# Reading a Nanobody Interface on a GTP-Binding Protein

Target, a GTP-binding protein from Methanomassiliicoccales (possibly one domain of it): MEKKKIIRKICLLGDGGVGKTSLISRYVLNSYSDEYIRSIGTRVSKKVIEYDDCELTLMIWDVLGQKSQKTLHAAYYRGANGVLLVCDNAREETLLHLPMWKQDLMEVTGSIPLIAIINKADLGSALSKDALAQVCSALGKSPMYTSAKSGEGVQEAFETLGSEIIEVSK

Starting nanobody, 118 residues: EVQLQASGGGLVQPGGSLRLSCAASGIIFSDFAVSWYRQAPGKQREVVATITPTGATAYQDSVEGRFTISRDMAKNTVYLQMNSLKPEDTAVYFCNARKRVGKILDYWGQGTQVTVSS

A model of the two together, with the target as the first chain:
């Protein structure tokens, strides 16, 4: 029996400089773009994940040259099946902003699978316990730790989001 | 030893309600996608509702709005609240716990019969 093949879009969200592009580069060897994708300031990468019961192709959307916390173009969010919310282990404000990113996404996509990521786990933490508790409560989820530099947690984060997407796409 | 214990089935009139329970031992449900499946006589087993490790849920179109999957992490138990039951909901209901990230695991409970009839 041939495995079911599924193609799904995910977005990375979070403040500039948290390492979204570095996470994608660590996880994916290939990327692509076309005129429309470039016209809205994004890059799309492709990764195939083999699960025991299916093959999932992730179309991973990233923002090129993000300089501020401005609202992103609606086309960036539209059609997303899952999201990684990314903050910086060394900058508490990036953690505190994650609920805002979730809200912006939900206004376009509604409720979709979401994994919160504390990136740069190789650095000393600047995140207070109070801020972590507040954001975990607001998101309803505990974050995963990653480092694009060391590779820690990167594959697990993308595969975990992929598994979530598969389970809700039945 | 891993055991999934499904319970809460029974005979109910159309429009009635039942709550199914799936209690686990030997695993922690928070690490698994937990699904309710059902199988009517002469039909293939089909997924009814799923709750993922992060708490995301999904439902078969025919039950959406009538059934609610939930979990109690302290009791390591997943529930299926079934409202507005119809004769076509008559089936044996099974719980399943699956993990596909890291070690691949797939556990099934014994079924519990749900019968919707006048």
């Amino acid at each position: 029996m041939e495995k079911k093949k599924i193609i799904r879009k995910i977005c990375l969200l979070g403040d500039g400089g948290v390492g979204k592009t570095s996470l994608i580069s660590r996880y994916v060897l290939n990327s692509y773009s076309d005129e429309y994708i470039r016209s809205i300031g994004t890059r799309v990468s492709k990764k195939v994940i083999e699960y025991d019961d299916c093959e999932l192709t992730l179309m991973i959307w990233d923002v090129l040259g993000q300089k501020s916390q401005k609202t992103l173009h609606a086309a960036y969010y539209r059609g997303a099946n899952g999201v990684l919310l990314v903050c910086d282990n060394a900058r508490e404000e990036t953690l505190l902003h994650l609920p805002m990113w979730k809200q912006d996404l939900m206004e376009v996509t509604g409720s979709i699978p979401l994994i919160a990521i504390i990136n740069k786990a190789d650095l000393g933490s600047a995140l207070s316990k109070d801020a972590l508790a507040q954001v975990c409560s607001a998101l309803g989820k505990s974050p995963m730790y990653t480092s694009a530099k060391s590779g820690e947690g990167v594959q697990e984060a993308f595969e975990t989001l992929g598994s979530e997407i598969i389970e809700v796409s039945k | 030893e891993v055991q999934l214990q499904a319970s809460g089935g029974g005979l109910v009139q159309p429009g009635g309600s039942l709550r199914l329970s799936c209690a686990a031992s030997g695993i922690i449900f928070s690490d698994f996608a937990v699904s309710w499946y059902r199988q009517a006589p002469g039909k293939q087993r089909e997924v009814v509702a799923t709750i993922t490790p992060t708490g995301a849920t999904a439902y078969q179109d025919s039950v959406e709005g009538r059934f609610t999957i939930s979990r109690d992490m302290a009791k390591n138990t997943v529930y299926l609240q079934m409202n507005s039951l119809k004769p076509e909901d008559t089936a044996v209901y099974f719980c399943n716990a699956r993990k596909r990230v890291g070690k691949i695991l797939d556990y099934w409970g014994q079924g519990t019969q749900v019968t919707v009839s006048s």

Both chains are numbered sequentially as shown. All structures and outcomes here are computed: a structure prediction model's score for the interface decides each effect, and nothing has been measured in a laboratory.

The modelled site centres on a target helix, where Glu159, Ser163, Glu164, Ile166 and Glu167 face the nanobody. Val168 and Lys170 lie at and just beyond its end. On one side is a loop with the acidic pair Asp52 and Asp53, next to Tyr51; on another is Lys141. The surface is therefore largely acidic, with lysines at its edges.

In the starting nanobody, CDR1 places Ala33 against Glu167, and Ser35 hydrogen-bonds to Lys170. CDR2 brings Thr52 and Thr54 to Glu164. In CDR3, Arg98 forms a salt bridge with Asp53, Arg100 forms salt bridges with Asp53 and Glu167, Val101 rests on Glu159, and Ile104 lies against Asp52.

Each variant below is built on the parent sequence, meaning the best design so far. A variant that ranks better becomes the new parent.

## CDR1 and CDR2 along the helix

What happens when Ala33His in CDR1 is combined with Thr54Ala in CDR2?

Result: The pair is predicted to be very harmful, and the parent sequence stays. In the parent, Ala33 sits against the target's Glu167, while Thr54 touches Lys141 and Glu164 and hydrogen-bonds to Glu164. The model finds no reliable placement for the variant. Histidine is much larger than alanine and may crowd the helix, but the two swaps cannot be separated here.

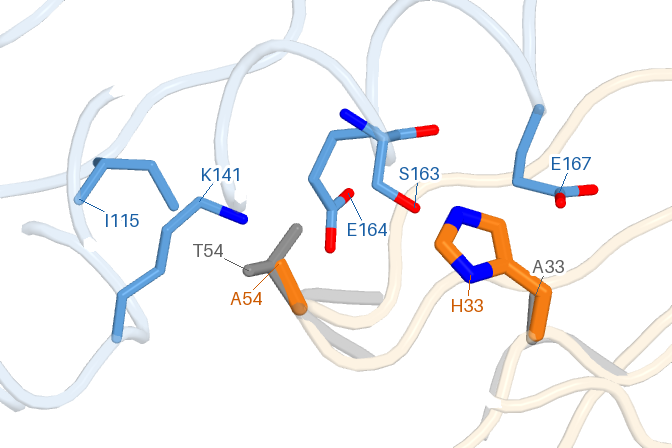
Ala33His and Thr54Ala laid onto the earlier design's pose, with old side chains gray, new ones orange and target residues Ile115, Lys141, Ser163, Glu164 and Glu167 blue. These views use one predicted model apiece and draw its polar contacts as dashes; the description keeps to bonds found in a majority of the models.

What does Thr57Ile do, late in CDR2?

Result: This variant ranks better and becomes the parent sequence. Both threonine and isoleucine only graze the target's Val168, so the contacts do not account for the gain. Isoleucine is the greasier side chain, but no new contact shows that this matters.

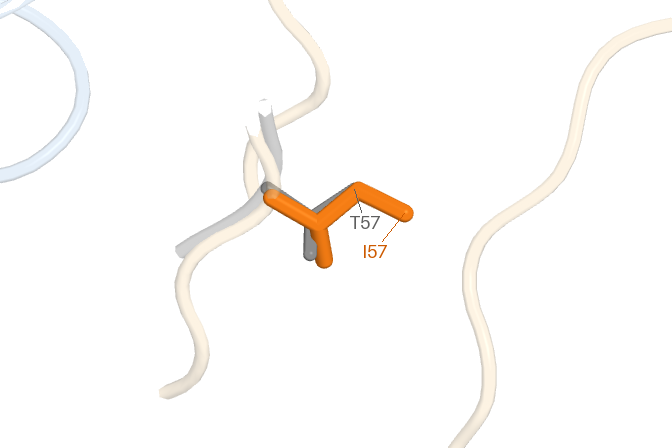
Thr57Ile, with no target residue close enough to be drawn.

Does Ser30Asp, in CDR1, change anything?

Result: Computed binding is about level, so the swap is not kept. Neither serine nor aspartate makes a steady contact with the target in this background. A new negative charge probably counts for little when it meets no partner.

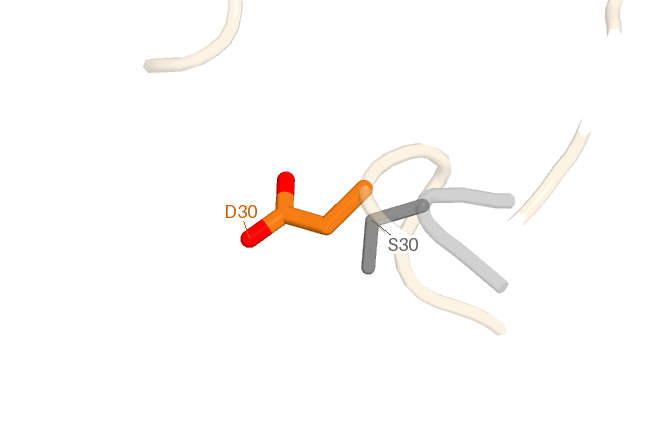
Ser30Asp, with no target residue close enough to be drawn.

Can Ala58, near the end of CDR2, become proline?

Result: Ala58Pro makes the nanobody far less likely to bind, by the model, and the parent sequence stands. Yet proline still rests on the target's Val168, as alanine does, and Val101 even gains a contact with Thr160. The listed contacts leave the drop unexplained.

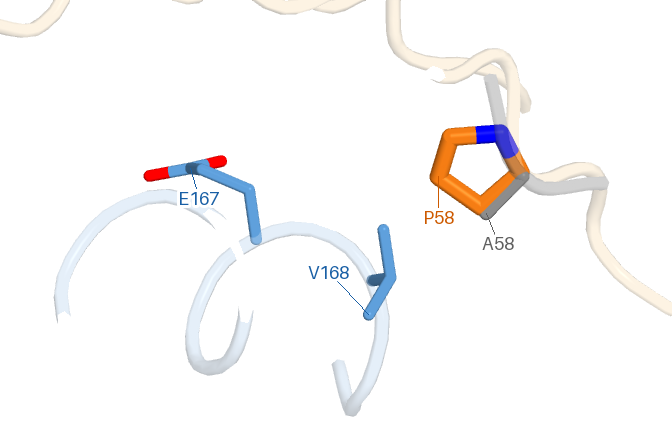
Ala58Pro beside target residues Glu167 and Val168.

## CDR3 and its CDR2 neighbour

How does the nanobody respond to Asn96Ile and Ile104Val together, both in CDR3?

Result: Predicted affinity decreases, and neither swap is carried forward. Residue 96 has no steady contact before or after, and valine at 104 still lies against the target's Asp52. The losses are elsewhere: Ser35 and Tyr37 no longer hydrogen-bond to Lys170, and Val47 no longer touches it. That lost grip on a charged lysine may explain the decline, though not which swap causes it.

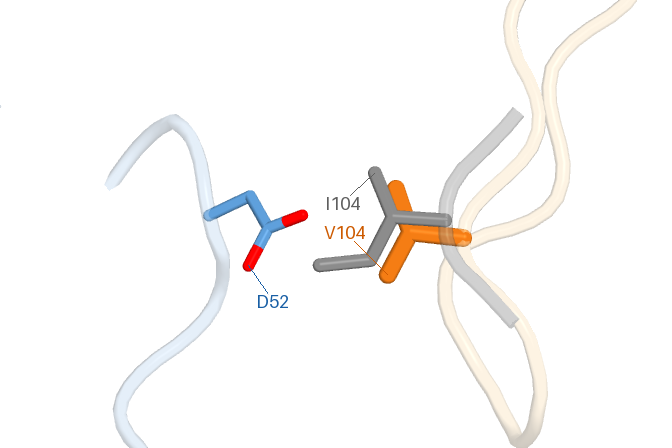
Ile104Val beside target residue Asp52.

What if Thr52Pro in CDR2 is paired with Val101Ile in CDR3?

Result: The variant ranks far worse, so the parent sequence remains. Thr52 normally hydrogen-bonds to the target's Glu164, and Val101 rests on Glu159. In the variant the nanobody settles in a different pose, with Pro52 against Glu107 and Ile101 only grazing His73, Ala74 and Arg78. Proline has no polar side-chain group to replace threonine's hydrogen bond, a plausible contributor, but the pair is tested only as a unit.

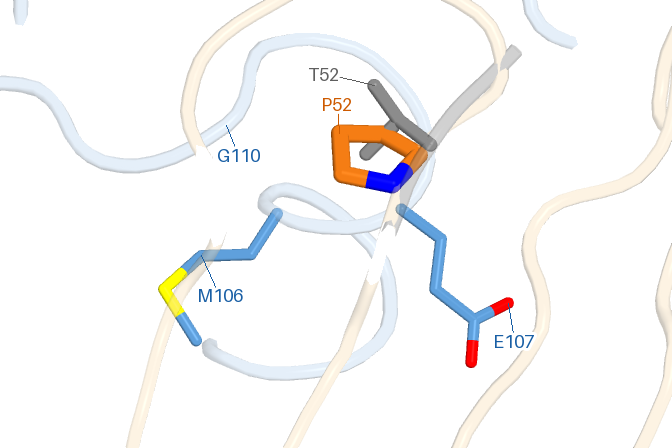
Thr52Pro, with the old binder laid onto the new pose, near target residues Met106, Glu107 and Gly110.

## The tip of CDR2 and the centre of CDR1

What do Pro53Ala and Thr54Tyr do together at the tip of CDR2?

Result: The double swap is predicted to be helpful, and both changes enter the parent sequence. Pro53 had only grazed the target's Glu164; Ala53 now hydrogen-bonds to it through its backbone. Thr54 gives up its side-chain hydrogen bond to Glu164, but Tyr54 spreads over Ile115, Lys141, Thr160 and Glu164 and keeps a backbone hydrogen bond to Glu164. The large aromatic ring probably offers more contact surface, although this variant does not divide the credit.

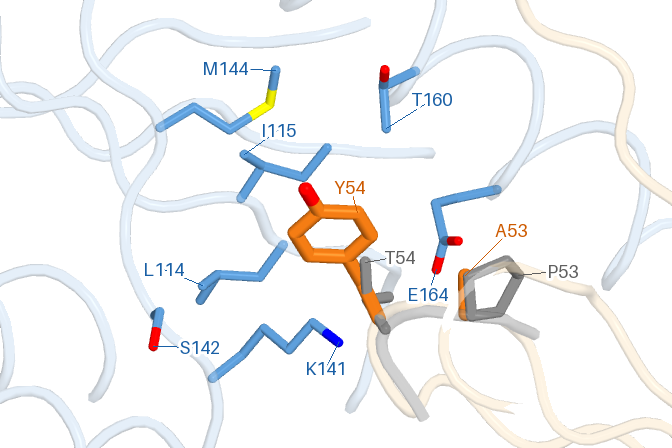
Pro53Ala and Thr54Tyr near target residues Leu114, Ile115, Lys141, Ser142, Met144, Thr160 and Glu164.

Could Ala33Gln add a useful polar contact in CDR1?

Result: Computed binding goes down sharply, and alanine stays. Gln33 does gain a hydrogen bond to the target's Glu167 while still touching it. Around it, however, Val47 loses Lys170, Thr50 loses Glu167, and Ala56 trades Pro113 for Val168. The longer side chain may push its neighbours out of place, at a cost one hydrogen bond does not repay.

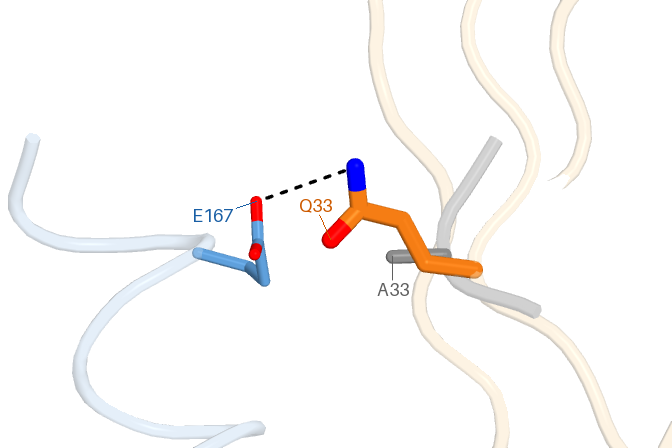
Ala33Gln beside target residue Glu167.

How much does the ring at position 54 matter if Tyr54Ser removes it?

Result: The variant is less likely to bind, by the model, and tyrosine is retained. Serine keeps the backbone hydrogen bond to the target's Glu164 and adds one from its side chain. It loses the contacts with Ile115, Lys141 and Thr160. With only this residue changed, the drop suggests that reach across the surface is worth more here than one extra hydrogen bond.

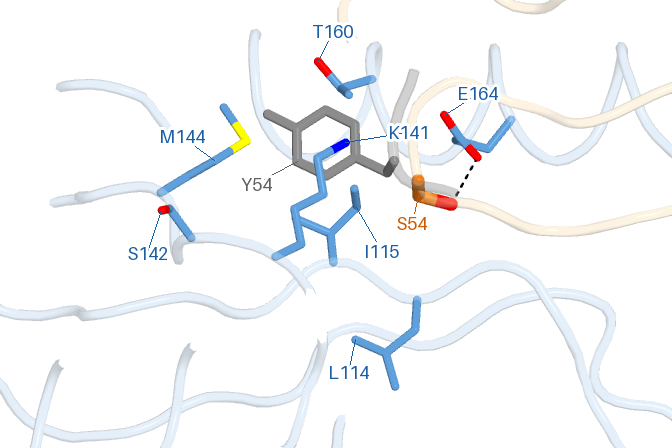
Tyr54Ser near target residues Leu114, Ile115, Lys141, Ser142, Met144, Thr160 and Glu164.

## Between the helix and the acidic loop

Is lysine a fair stand-in for arginine when Arg100Lys in CDR3 comes with Tyr59Phe in CDR2?

Result: The pair is predicted to be roughly neutral, and the parent sequence is unchanged. Residue 59 has no steady target contact in either form. Arg100 bridges Asp53 and Glu167 and touches Tyr51 and Ser163; Lys100 bridges Asp52 and Asp53 and keeps Tyr51. A positive charge still meets acidic partners, which may be why little changes.

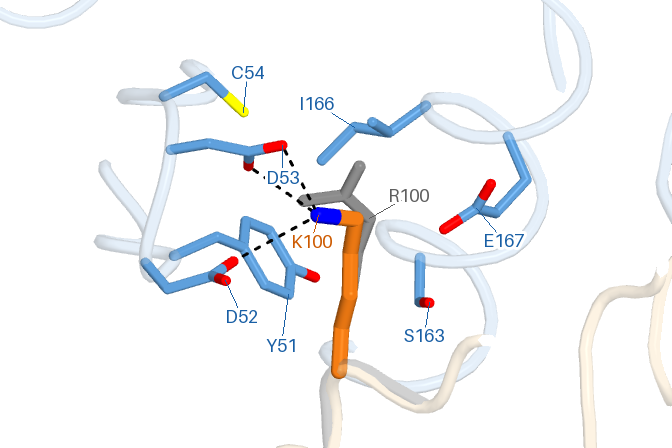
Arg100Lys near target residues Tyr51, Asp52, Asp53, Cys54, Ser163, Ile166 and Glu167.

What does an acidic residue do at position 33, in Ala33Asp?

Result: It is predicted to be severely harmful, and alanine stays. The parent's Ala33 sits against the target's Glu167, whereas the model gives the variant no dependable pose. Placing a negative charge beside a glutamate probably causes repulsion.

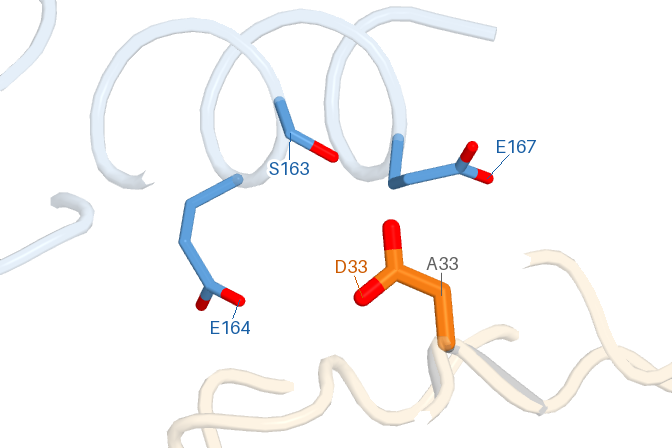
Ala33Asp laid onto the earlier design's pose, near target residues Ser163, Glu164 and Glu167.

Can the start of CDR2 take a large ring, through Thr50Tyr?

Result: The swap ranks far worse and is dropped. Thr50 lies against the target's Glu167, and with tyrosine there the model no longer settles on a trustworthy pose. Tyrosine's bulk is the likeliest problem.

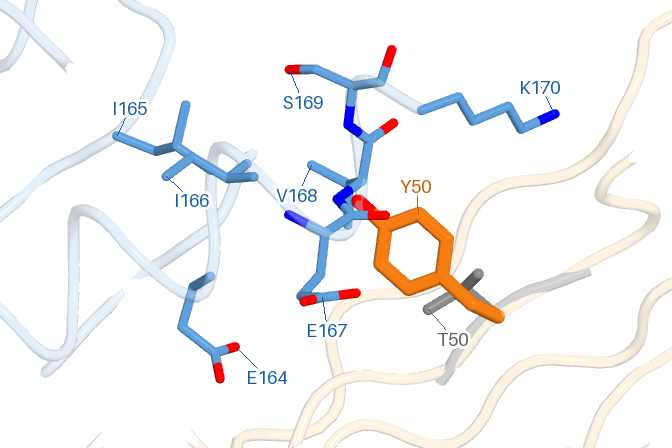
Thr50Tyr laid onto the earlier design's pose, near target residues Glu164, Ile165, Ile166, Glu167, Val168, Ser169 and Lys170.

What happens when Arg100Lys is joined by Ala56Gln in CDR2?

Result: Predicted affinity falls, so the parent sequence holds. On paper the contacts look generous: Gln56 hydrogen-bonds to the target's Ser111 and touches Ile112, Pro113 and Val168, while Lys100 bridges Asp52 and Asp53. The contacts do not explain the decline. Arg100Lys was about neutral beside Tyr59Phe, which casts some suspicion on Gln56 without proving it.

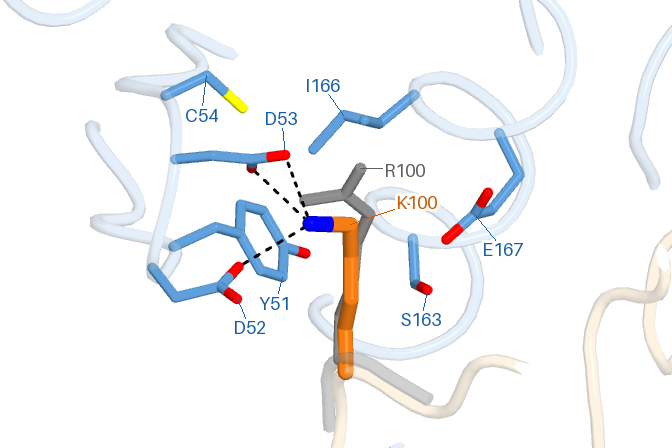
Arg100Lys near target residues Tyr51, Asp52, Asp53, Cys54, Ser163, Ile166 and Glu167.

Must residue 54 be aromatic, or will Tyr54Gln do?

Result: The model ranks the two about equally, and tyrosine is kept. Gln54 still covers the target's Ile115, Thr160 and Glu164, and its backbone hydrogen-bonds to both Lys141 and Glu164. Glutamine is long enough to keep much of the contact that serine loses, which may be why it holds level.

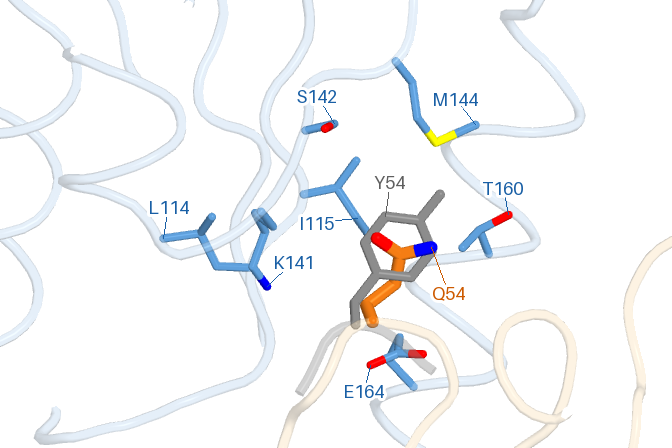
Tyr54Gln near target residues Leu114, Ile115, Lys141, Ser142, Met144, Thr160 and Glu164.

What if Thr52Arg in CDR2 and Arg100Ile in CDR3 are made together?

Result: Computed binding drops steeply, and neither swap is kept. The parent's Thr52 hydrogen-bonds to the target's Glu164, and its Arg100 bridges Asp53 and Glu167. No convincing pose emerges for the variant. Isoleucine carries no charge to satisfy those acids, a likely part of the loss, but the share due to Arg52 is unknown.

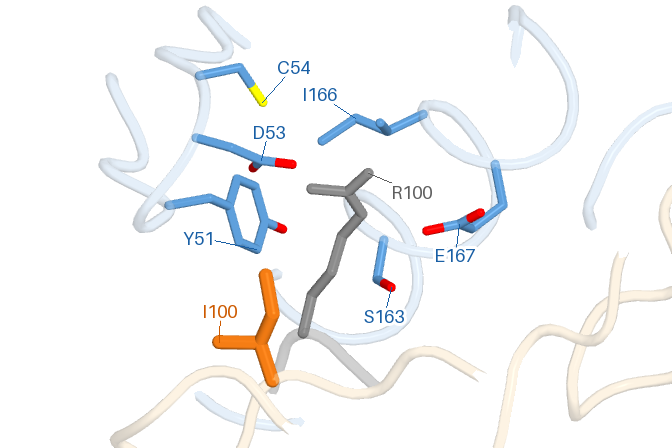
Arg100Ile laid onto the earlier design's pose, near target residues Tyr51, Asp53, Cys54, Ser163, Ile166 and Glu167.

How does Ser30Asp fare now, alongside Ile104Asn in CDR3?

Result: The pair ranks better and becomes the parent sequence. Ser30 only grazes the target's Lys141, while Asp30 forms a salt bridge and a backbone hydrogen bond with it. Ile104 merely lies against Asp52; Asn104 also hydrogen-bonds to it. Both swaps seem to give charged target residues better-matched partners. Ser30Asp alone was neutral in an earlier parent, before the CDR2 tip changed, so the credit remains shared.

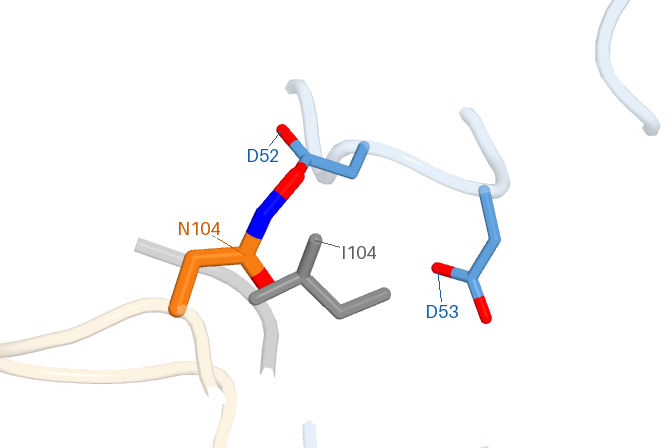
Ile104Asn near target residues Asp52 and Asp53.

Can Thr52Pro be tolerated with Arg100Tyr?

Result: By the model, this variant is much less likely to bind, and the parent sequence stands. Thr52's hydrogen bond to the target's Glu164 and Arg100's salt bridges to Asp53 and Glu167 are both at stake, and no reliable pose replaces them. Tyrosine is large but lacks arginine's positive charge, which may contribute; the two effects are not separated.

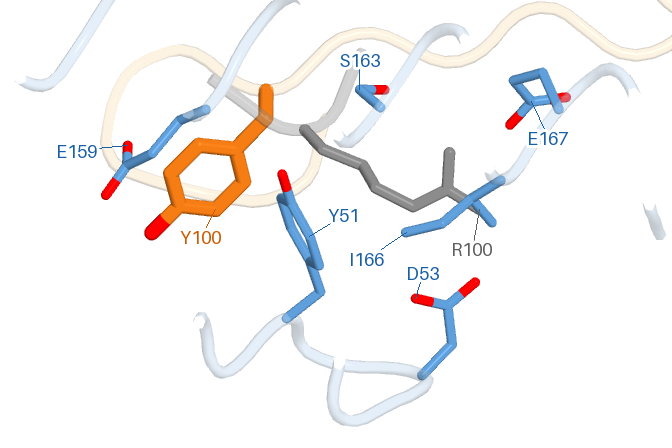
Arg100Tyr laid onto the earlier design's pose, near target residues Tyr51, Asp53, Glu159, Ser163, Ile166 and Glu167.

## The complete interface

The best design carries Ser30Asp, Pro53Ala, Thr54Tyr, Thr57Ile and Ile104Asn, and is predicted to rank far better than the starting nanobody.

Final nanobody: EVQLQASGGGLVQPGGSLRLSCAASGIIFDDFAVSWYRQAPGKQREVVATITAYGAIAYQDSVEGRFTISRDMAKNTVYLQMNSLKPEDTAVYFCNARKRVGKNLDYWGQGTQVTVSS

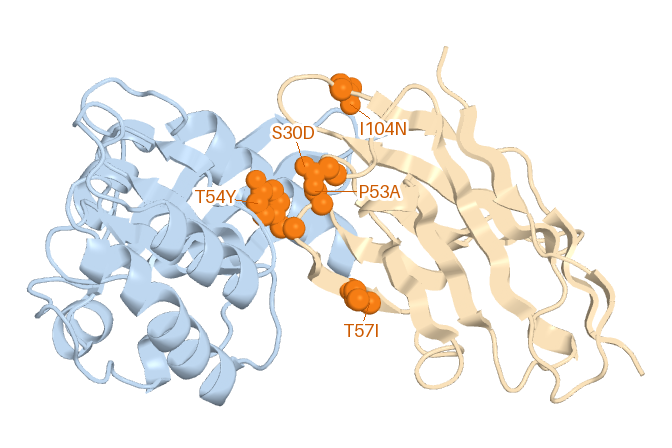
The whole final complex, with the target pale blue, the binder pale orange and the side chains that differ from the start shown as orange spheres.

## What this target wants from a binder

The predictions favor matching charge at the edges and keeping side chains small where the nanobody meets the helix closely. At position 33, beside the target's Glu167, alanine outranks glutamine and aspartate, and histidine also fails in a double swap. Thr50, facing the same glutamate, does not accept tyrosine. Thr52 is best left alone: proline and arginine both accompany large predicted losses, though always with a second swap.

Position 54 favors a side chain that reaches across Ile115 and Thr160. Tyrosine and glutamine do this about equally well, while serine falls short. Position 100 favors a positive charge facing Asp53. Lysine seems a workable substitute for arginine, while isoleucine and tyrosine appear only in failed pairs with changes at Thr52.

Aspartate at position 30 suits Lys141, and asparagine at 104 suits Asp52, at least as a pair. Proline at 58 is best avoided, and isoleucine at 57 is favored, though the contacts explain neither. Arg98 with Asp53, and Ser35 and Tyr37 with Lys170, also support the final model, but no variant swaps them directly.